# Antibody substitutions against an AIG2-like domain

The target was a gamma-glutamylcyclotransferase AIG2-like domain-containing protein.

Target sequence: MSKTIVAVYGTLLSGLHNHTLLEMHPDEVKFLGKGLADFYAIMYSAGGFPILSFVEPEYRPVVELYEVGEKTLKLLDQLEGYPGWYDRQERNFIGQTGEKIRAFIYFQNHAQDLDVVPLGDWRKYREGGNR

Starting antibody Fv, numbered sequentially along each chain: VH: EVQLVQSGAEVKKPGASVKVSCKASGYNFTDYAMYWVRQAPGQGLEWIGEIYSDIDMTNFNEKFKSRATLTVDTSTSTAYLELSSLRSEDTAVYYCAREFRPSYWGQGTLVTVSS VL: DIQMTQSPSSLSASVGDRVTITCKASQNIGNALAWFQQKPGKAPKGLIRSASRLESGVPSRFSGSGSGTDFTLTISSLQPEDFATYYCQQYYTAYLTFGQGTKVEIK

Predicted complex (target, then binder):
Amino acid sequence: MSKTIVAVYGTLLSGLHNHTLLEMHPDEVKFLGKGLADFYAIMYSAGGFPILSFVEPEYRPVVELYEVGEKTLKLLDQLEGYPGWYDRQERNFIGQTGEKIRAFIYFQNHAQDLDVVPLGDWRKYREGGNR
Amino acid sequence: EVQLVQSGAEVKKPGASVKVSCKASGYNFTDYAMYWVRQAPGQGLEWIGEIYSDIDMTNFNEKFKSRATLTVDTSTSTAYLELSSLRSEDTAVYYCAREFRPSYWGQGTLVTVSS
Amino acid sequence: DIQMTQSPSSLSASVGDRVTITCKASQNIGNALAWFQQKPGKAPKGLIRSASRLESGVPSRFSGSGSGTDFTLTISSLQPEDFATYYCQQYYTAYLTFGQGTKVEIK
């Protein structure tokens, strides 16, 4: 059984409505903690979900890091429409104790004319009462 | 307006430690990482590390990792750099800067290390 | 580490001259590059982010170009107040690195 590390930043975050996908096969899922991207990107709001894009290096995404098995990765790929709608790539993240963690993150570079999510932080954006 | 105000100049002997403060105002302190950068006399800029208090994260240039400590006091919106086991080559101006291509910098703190 | 190499290390120019400073990254950094101006005794001041985007309040005679590994800062008509040292900085990773600087002197 191969394991993959995924960084989530949107509706899959703990307490948000798609997080249940990370709970469907709990024997293959491990929460590794919070992290900060080692890189800058831009995050847009599509109303009910964010879109991460690498076209402008504005903010460092705040993420939750999960080790997942193949069943869970398939569910995440289906949610994100990978590979057709979103793509995914491995990037470095900094864990809370400064450890470097390499994880996949979903992104889409074609979004235009959407509101920018400040600080690259979807949870804060939602808590501010924004769409 | 965003301001970063640093503590005053320090003179230290080799082997001592120094602690530089950086008080932030004009923004939500926990929303941004604080960077630390130094500049030796007549030399370029060197990144020391960062602290992001929102998730209790620190990250260092490996050159400094064994001797540098970054802390914050969120109640006073103040960041601190402590550098231990000082050597003469640590003589430099030390800057704090708010992240995102550090467009907001402190005024600098000269630390002189001499026997 | 991503190494940033500037050239030249210094130059002399007259008021009104076009000045060009280059910066080369040791790997592809996309457009995650900033330019700073530093006058003697002062903290660095941000000029350009994202390789080509002017920071607020920066005169239009400053421009930046490039992506990937090769980047250029241009001052289209040098003014007396542009006498300073200029640094490039990559932020492709959080492990920030700077060019060694370019000192611009007025003839």
């Amino acid at each position: 059984m191969s394991k993959t590390i995924v960084a989530v930043y949107g509706t899959l975050l703990s307490g948000l409505h798609n997080h249940t996908l990370l709970e469907m096969h709990p024997d293959e899922v491990k929460f590794l903690g919070k992290g900060l991207a080692d890189f800058y990107a831009i995050m847009y709001s599509a109303g009910g979900f964010p879109i991460l894009s690498f076209v402008e290096p504005e903010y460092r995404p705040v993420v939750e890091l999960y080790e997942v098995g193949e069943k869970t990765l398939k569910l995440l790929d289906q949610l994100e429409g990978y590979p057709g709608w979103y793509d995914r790539q491995e990037r470095n993240f900094i864990g809370q104790t400064g450890e470097k963690i390499r994880a996949f993150i979903y992104f889409q570079n074609h979004a235009q004319d959407l509101d920018v999510v400040p600080l690259g932080d979807w949870r804060k954006y939602r808590e501010g009462g924004n769409r | 307006e965003v301001q970063l105000v640093q503590s005053g100049a320090e003179v230290k002997k080799p082997g001592a430690s120094v602690k530089v403060s950086c008080k932030a105002s004009g923004y939500n302190f926990t929303d941004y990482a604080m960077y630390w950068v130094r500049q030796a006399p007549g030399q370029g800029l060197e990144w020391i590390g960062e602290i992001y208090s929102d998730i209790d994260m620190t990250n260092f240039n490996e050159k400094f990792k064994s001797r540098a400590t970054l802390t914050v006091d969120t109640s006073t919106s103040t960041a601190y750099l402590e550098l231990s086991s000082l050597r003469s080559e640590d003589t430099a101006v030390y800057y704090c800067a708010r992240e995102f291509r550090p467009s907001y910098w402190g005024q600098g703190t000269l630390v002189t290390v001499s026997s | 580490d991503i190494q940033m190499t500037q050239s030249p290390s210094s130059l002399s120019a007259s008021v009104g001259d076009r000045v060009t400073i280059t910066c080369k990254a040791s790997q592809n950094i996309g457009n995650a590059l900033a330019w700073f101006q530093q006058k003697p005794g002062k903290a660095p001041k941000g000029l350009i982010r994202s390789a080509s985007r002017l920071e607020s309040g920066v005169p239009s005679r400053f421009s930046g170009s490039g992506s990937g590994t090769d980047f250029t800062l241009t001052i289209s008509s040098l003014q007396p107040e542009d006498f300073a040292t200029y640094y490039c900085q990559q932020y492709y990773t959080a492990y920030l690195t700077f060019g060694q600087g370019t000192k611009v002197e007025i003839k």

All structures and binding effects here were computed rather than measured, and may be mistaken.

## Heavy-chain CDR-H2 and CDR-H3

Round 1 made heavy-chain M57L in the starting design, where methionine lay against target L36, I94 and Q96. The substitution was predicted to be beneficial and gave the new template. Leucine contacted target I94, G95 and Q96, while heavy-chain T58 gained a backbone hydrogen bond with target Q96. The less flexible side chain may have settled the loop, although contacts also shifted elsewhere.

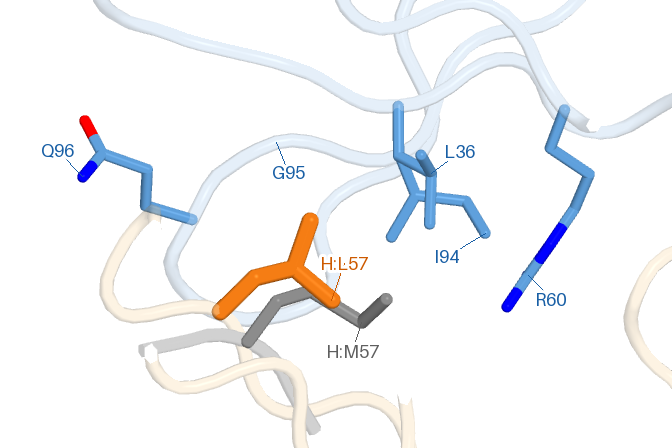
Heavy-chain M57L near target L36, I94, G95 and Q96, with the old side chain gray, the new one orange and target residues blue. Here and below, any dashes link polar atoms that lie close in one sampled model; the discussion ignores those that don't recur across predictions.

Round 2 tried heavy-chain E99D, shortening a side chain with no steady target contact. It was predicted to be harmful and was dropped. Aspartate made no steady contact either, so the contacts left the loss unexplained.

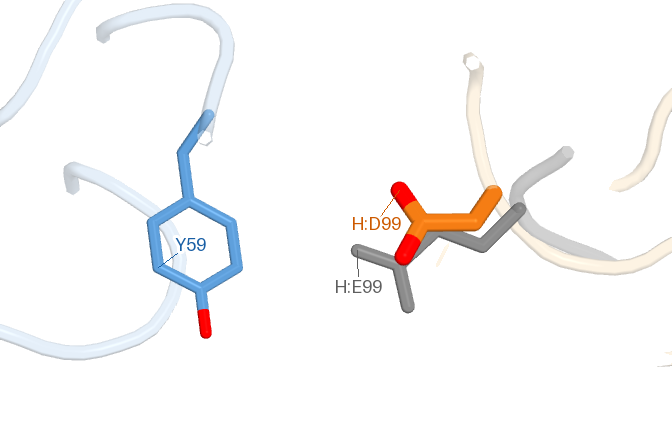
Heavy-chain E99D with target Y59.

In round 3, heavy-chain D54K reversed a charge that paired with target K124 but sat near the like-charged D121. The reversal was predicted to be neutral, leaving the template unchanged. Lysine formed a salt bridge with target D121 instead, suggesting that this mixed patch could accommodate either charge.

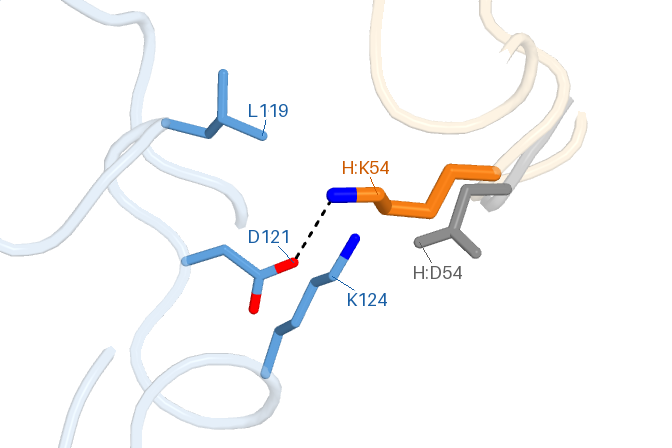
Heavy-chain D54K with target L119, D121 and K124.

## Light-chain CDR-L3

Round 4 introduced light-chain A94D, where alanine's backbone hydrogen-bonded to target D38. This was expected to reduce affinity sharply and was discarded. The variant could not be placed on the target with confidence, so its contacts were unknown. Repulsion between the new carboxylate and target D38 was a plausible cause.

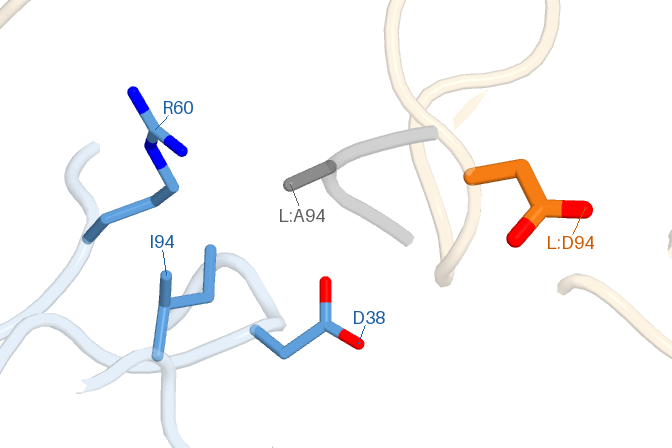
Light-chain A94D, laid onto the earlier design's pose, with target D38, R60 and I94.

Light-chain Y91S, in round 5, removed a ring that rested against target Y40 and P57. It was predicted to be deleterious, and tyrosine stayed. Serine still touched target Y40 but lost P57, probably being too small to span both rings.

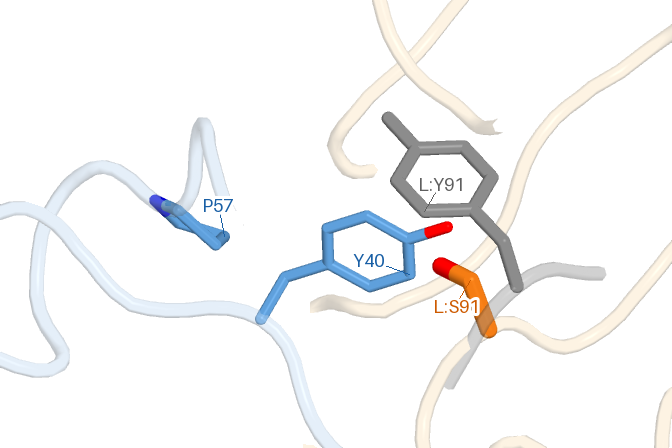
Light-chain Y91S with target Y40 and P57.

## Heavy-chain CDR-H1 and the surrounding loops

Round 6 made heavy-chain A33I, enlarging a residue that only grazed target R60. Predicted to be helpful, it entered the template. Isoleucine packed against target L36 and R60, probably filling space beside the leucine and the arginine's hydrocarbon stem. This apparently outweighed a lost hydrogen bond from heavy-chain Y35 to target R60.

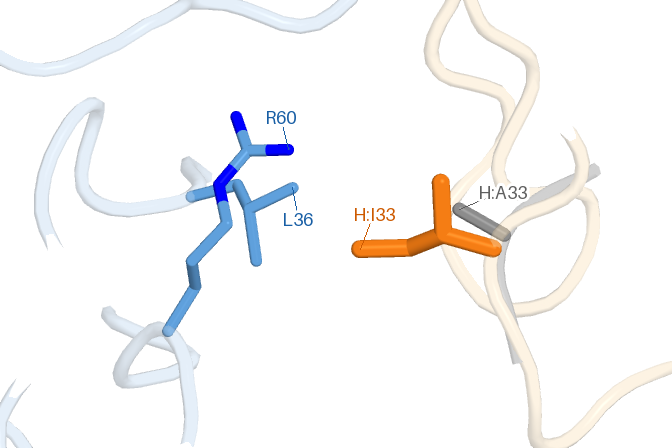
Heavy-chain A33I with target L36 and R60.

Round 7 combined heavy-chain T58R, E99D and F100G with light-chain N31I. Heavy-chain T58 had made backbone hydrogen bonds with target Q96 and G98, E99 had brushed target R60, and F100 had lain against target Y59 and L119. Light-chain N31 had contacted target P57. The set was expected to enhance affinity, and all four were carried forward.

Heavy-chain R58 and light-chain I31 kept their predecessors' contacts, while heavy-chain D99 grazed target Y40. The backbone of heavy-chain G100 hydrogen-bonded to target Y40, R101 bonded to the backbone of target E58, and Y35 regained its bond to target R60. Glycine may have let CDR-H3 fit more closely, but no substitution could be credited individually. E99D, predicted to be harmful alone, might have suited the altered loop or simply been outweighed.

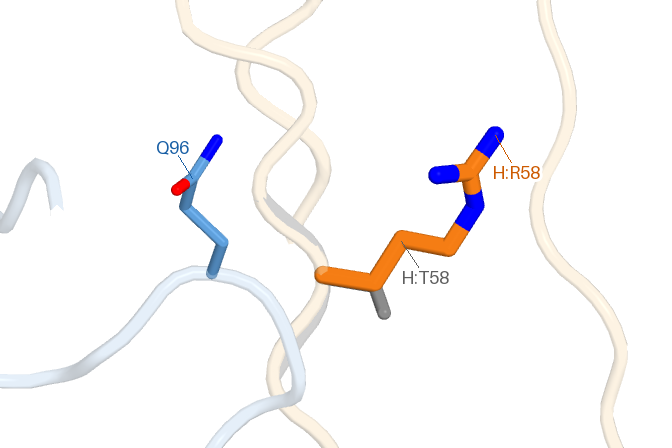
Heavy-chain T58R with target Q96.

Round 8 joined heavy-chain Y52L to light-chain I31N, R53K and E55Q. Heavy-chain Y52 had touched target L36. Light-chain I31 had touched target P57, R53 had paired with target E58, and E55 had no steady partner. The combination was predicted to be harmless but was not adopted.

Heavy-chain L52 retained target L36. Light-chain N31 retained target P57 and hydrogen-bonded to the backbone of target V55, while Q55 stayed unengaged. Light-chain K53 paired with target E56, and light-chain R49 took over target E58. Similar contacts seemed to have replaced the old ones.

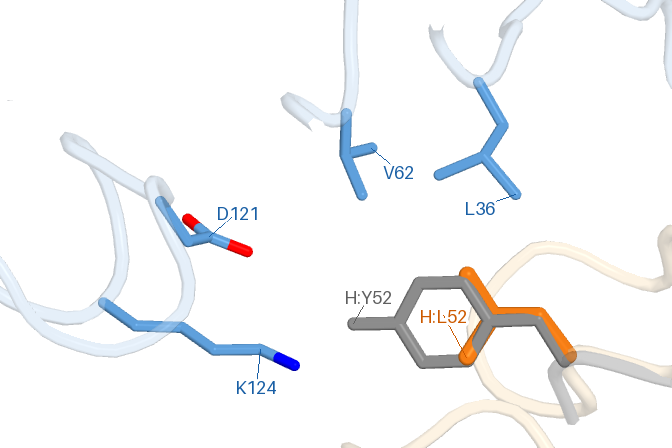
Heavy-chain Y52L with target L36, V62, D121 and K124.

In round 9, heavy-chain Y35L removed the tyrosine that hydrogen-bonded to target R60. The effect was predicted to be neutral, and the template stood. Leucine made no steady target contact, while light-chain R49 gained a salt bridge with target E58. The hydrogen bond was apparently dispensable or compensated for.

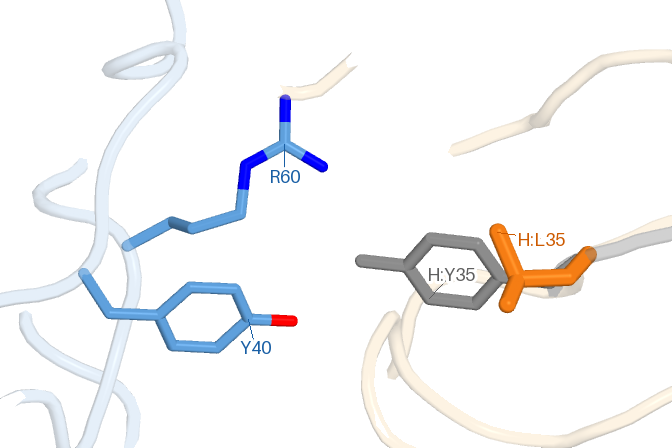
Heavy-chain Y35L with target Y40 and R60.

## The heavy-chain face around target L36

Round 10 made heavy-chain I33Y, Y52D, L57F and R101P. I33 had contacted target L36 and R60, Y52 had touched target L36, and L57 had covered target G35, I94, G95 and Q96. R101 had rested on target Y40 and hydrogen-bonded to the backbone of target P57 and E58. The set was predicted to be strongly deleterious and was dropped.

Heavy-chain Y33 kept both partners and F57 touched target L36, I94 and Q96, but D52 hardly reached target L36 and P101 had no steady contact. Placing a charge beside leucine and losing arginine's hydrogen bonds were both plausible costs, though neither was isolated.

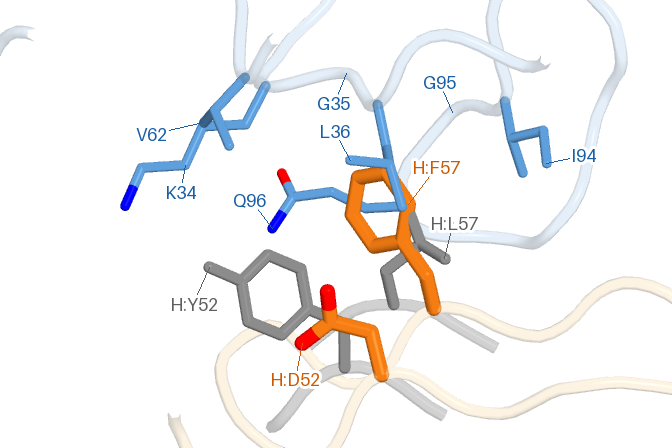
Heavy-chain L57F and Y52D with target K34, G35, L36, V62, I94, G95 and Q96.

Round 11 combined heavy-chain Y52L and S53A with light-chain G30N and A32L. Heavy-chain Y52 had contacted target L36 and light-chain A32 had grazed target P57, while the others had no steady partner. Together they were predicted to be neutral, and none was kept.

Heavy-chain L52 retained target L36, and heavy-chain A53 and light-chain N30 remained unengaged. Light-chain L32 packed against target P57 as light-chain I31 left it, while heavy-chain R101 traded its contacts with target Y40 and P57 for a salt bridge to E58. Gains and losses probably cancelled.

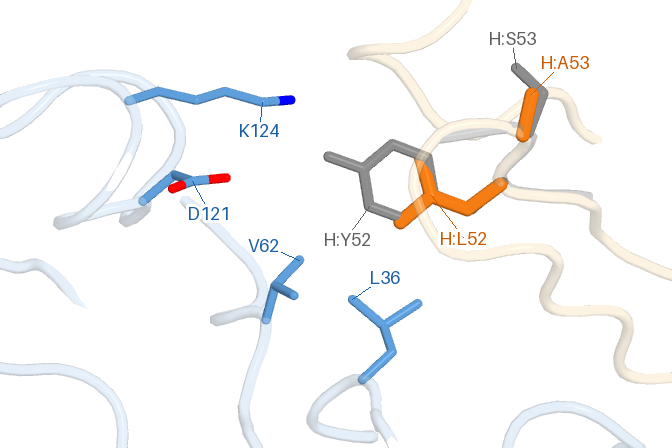
Heavy-chain Y52L and S53A with target L36, V62, D121 and K124.

Round 12 introduced heavy-chain I33W, R58S and R101N with light-chain T93N. Heavy-chain I33 had touched target L36 and R60, R58 had made backbone bonds with target Q96 and G98, and R101 had engaged target Y40, P57 and E58. Light-chain T93 had brushed target D38. The set was expected to reduce affinity greatly, so the template stayed.

Heavy-chain W33 contacted target Y40 and R60 but lost L36. Heavy-chain S58 only grazed target G98, and N101 only grazed target E58. Light-chain N93 behaved like the threonine. Tryptophan's bulk or the lost hydrogen bonds could have been responsible.

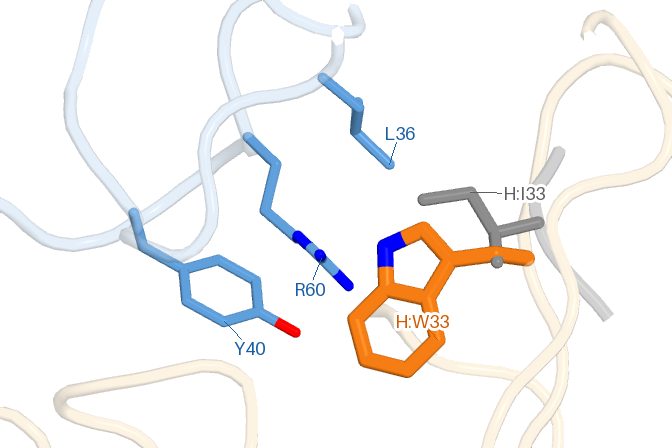
Heavy-chain I33W with target L36, Y40 and R60.

Round 13 tested heavy-chain L57F alone, replacing the leucine against target G35, I94, G95 and Q96. It was predicted to be harmless, and leucine remained. Phenylalanine exchanged target G35 for L36 and kept the rest. The patch apparently had room for either hydrophobic shape, making this substitution an unlikely sole cause of round 10's result.

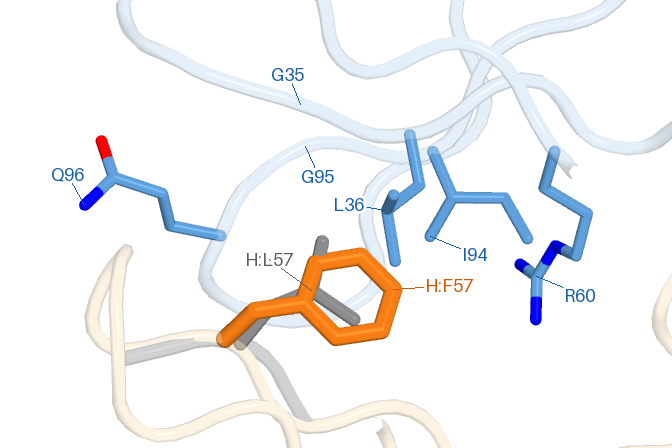
Heavy-chain L57F with target G35, L36, I94, G95 and Q96.

## Residues around the rim

Light-chain R53T, in round 14, replaced an arginine salt-bridged to target E58. This was predicted to be neutral and was not retained. Threonine had no steady contact, but light-chain R49 again paired with target E58, suggesting that the arginines could stand in for each other.

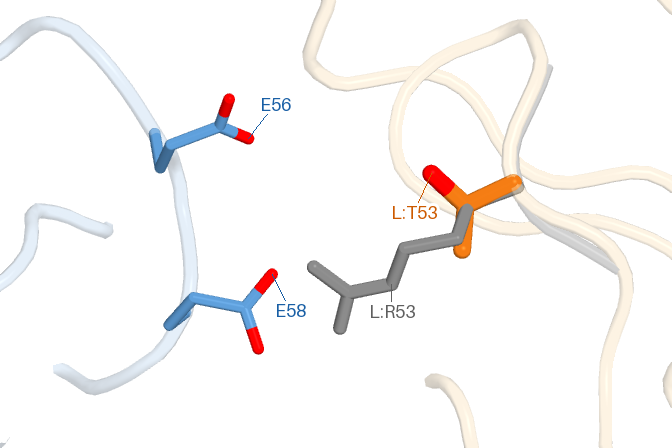
Light-chain R53T with target E56 and E58.

Round 15 made heavy-chain N28T, at a position without steady target contact. It was expected to leave affinity about the same, and the template stood. Threonine also stayed clear of the target, probably explaining the indifference.

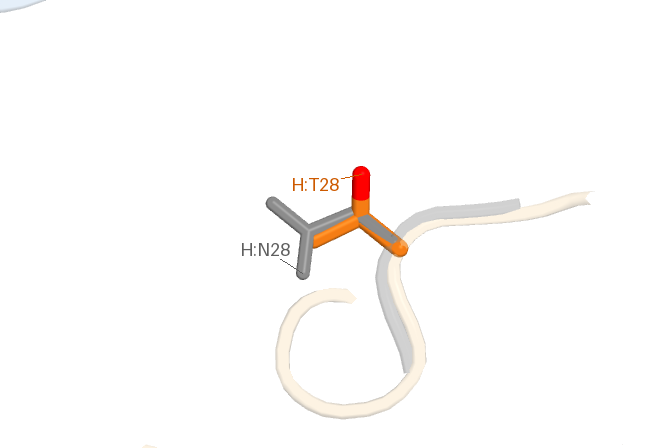
Heavy-chain N28T, with no target residue close enough to draw.

In round 16, heavy-chain I55G altered a residue that packed against target K34 and hydrogen-bonded through its backbone to target Q96. The substitution was predicted to be harmful and was discarded. Glycine made no steady contact, and heavy-chain R58 lost its backbone bonds with target Q96 and G98. Isoleucine had probably braced CDR-H2, and new salt bridges, including heavy-chain D54 with target K34, did not appear to compensate.

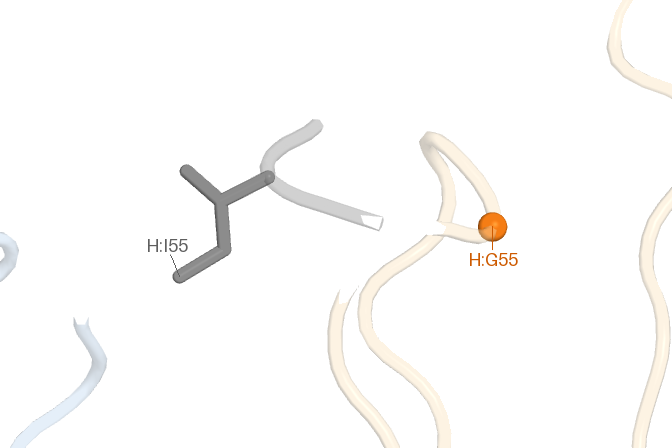
Heavy-chain I55G, with the old binder laid onto the new pose and no target residue close enough to draw.

## The interface as a whole

The best design was the round 7 template, carrying heavy-chain A33I, M57L, T58R, E99D and F100G with light-chain N31I. It was predicted to bind far better than the starting design, with a confidently modelled interface.

Final sequence: VH: EVQLVQSGAEVKKPGASVKVSCKASGYNFTDYIMYWVRQAPGQGLEWIGEIYSDIDLRNFNEKFKSRATLTVDTSTSTAYLELSSLRSEDTAVYYCARDGRPSYWGQGTLVTVSS VL: DIQMTQSPSSLSASVGDRVTITCKASQNIGIALAWFQQKPGKAPKGLIRSASRLESGVPSRFSGSGSGTDFTLTISSLQPEDFATYYCQQYYTAYLTFGQGTKVEIK

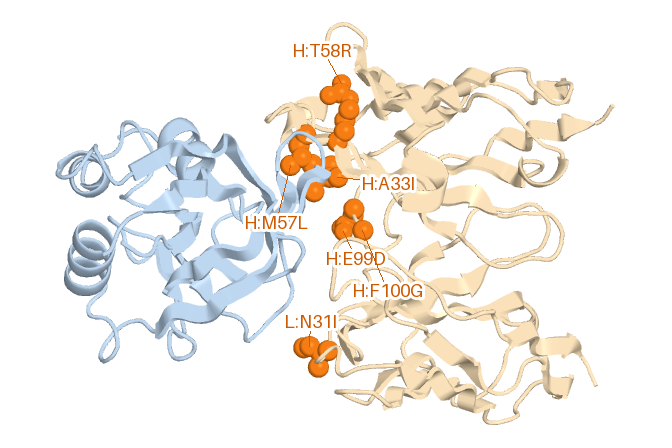
The final complex, with the target pale blue, the binder pale orange and side chains differing from the start as orange spheres.

The predictions favored hydrophobic heavy-chain side chains around target K34, L36 and I94: isoleucine at 33 and 55, tyrosine or leucine at 52, and leucine or phenylalanine at 57. They also favored backbone pairing of heavy-chain 58 with target Q96 and G98. Around target Y40, P57 and E58, they favored light-chain Y91 and, on evidence from combined substitutions only, heavy-chain G100 and R101. Heavy-chain 35 and 54 and light-chain 53 appeared more forgiving.

The predictions argued against an acidic light-chain 94 beside target D38, against shrinking light-chain Y91 or heavy-chain I55, and against heavy-chain E99D alone. Less certainly, they discouraged large aromatics at heavy-chain 33, aspartate at heavy-chain 52 and replacing heavy-chain R101.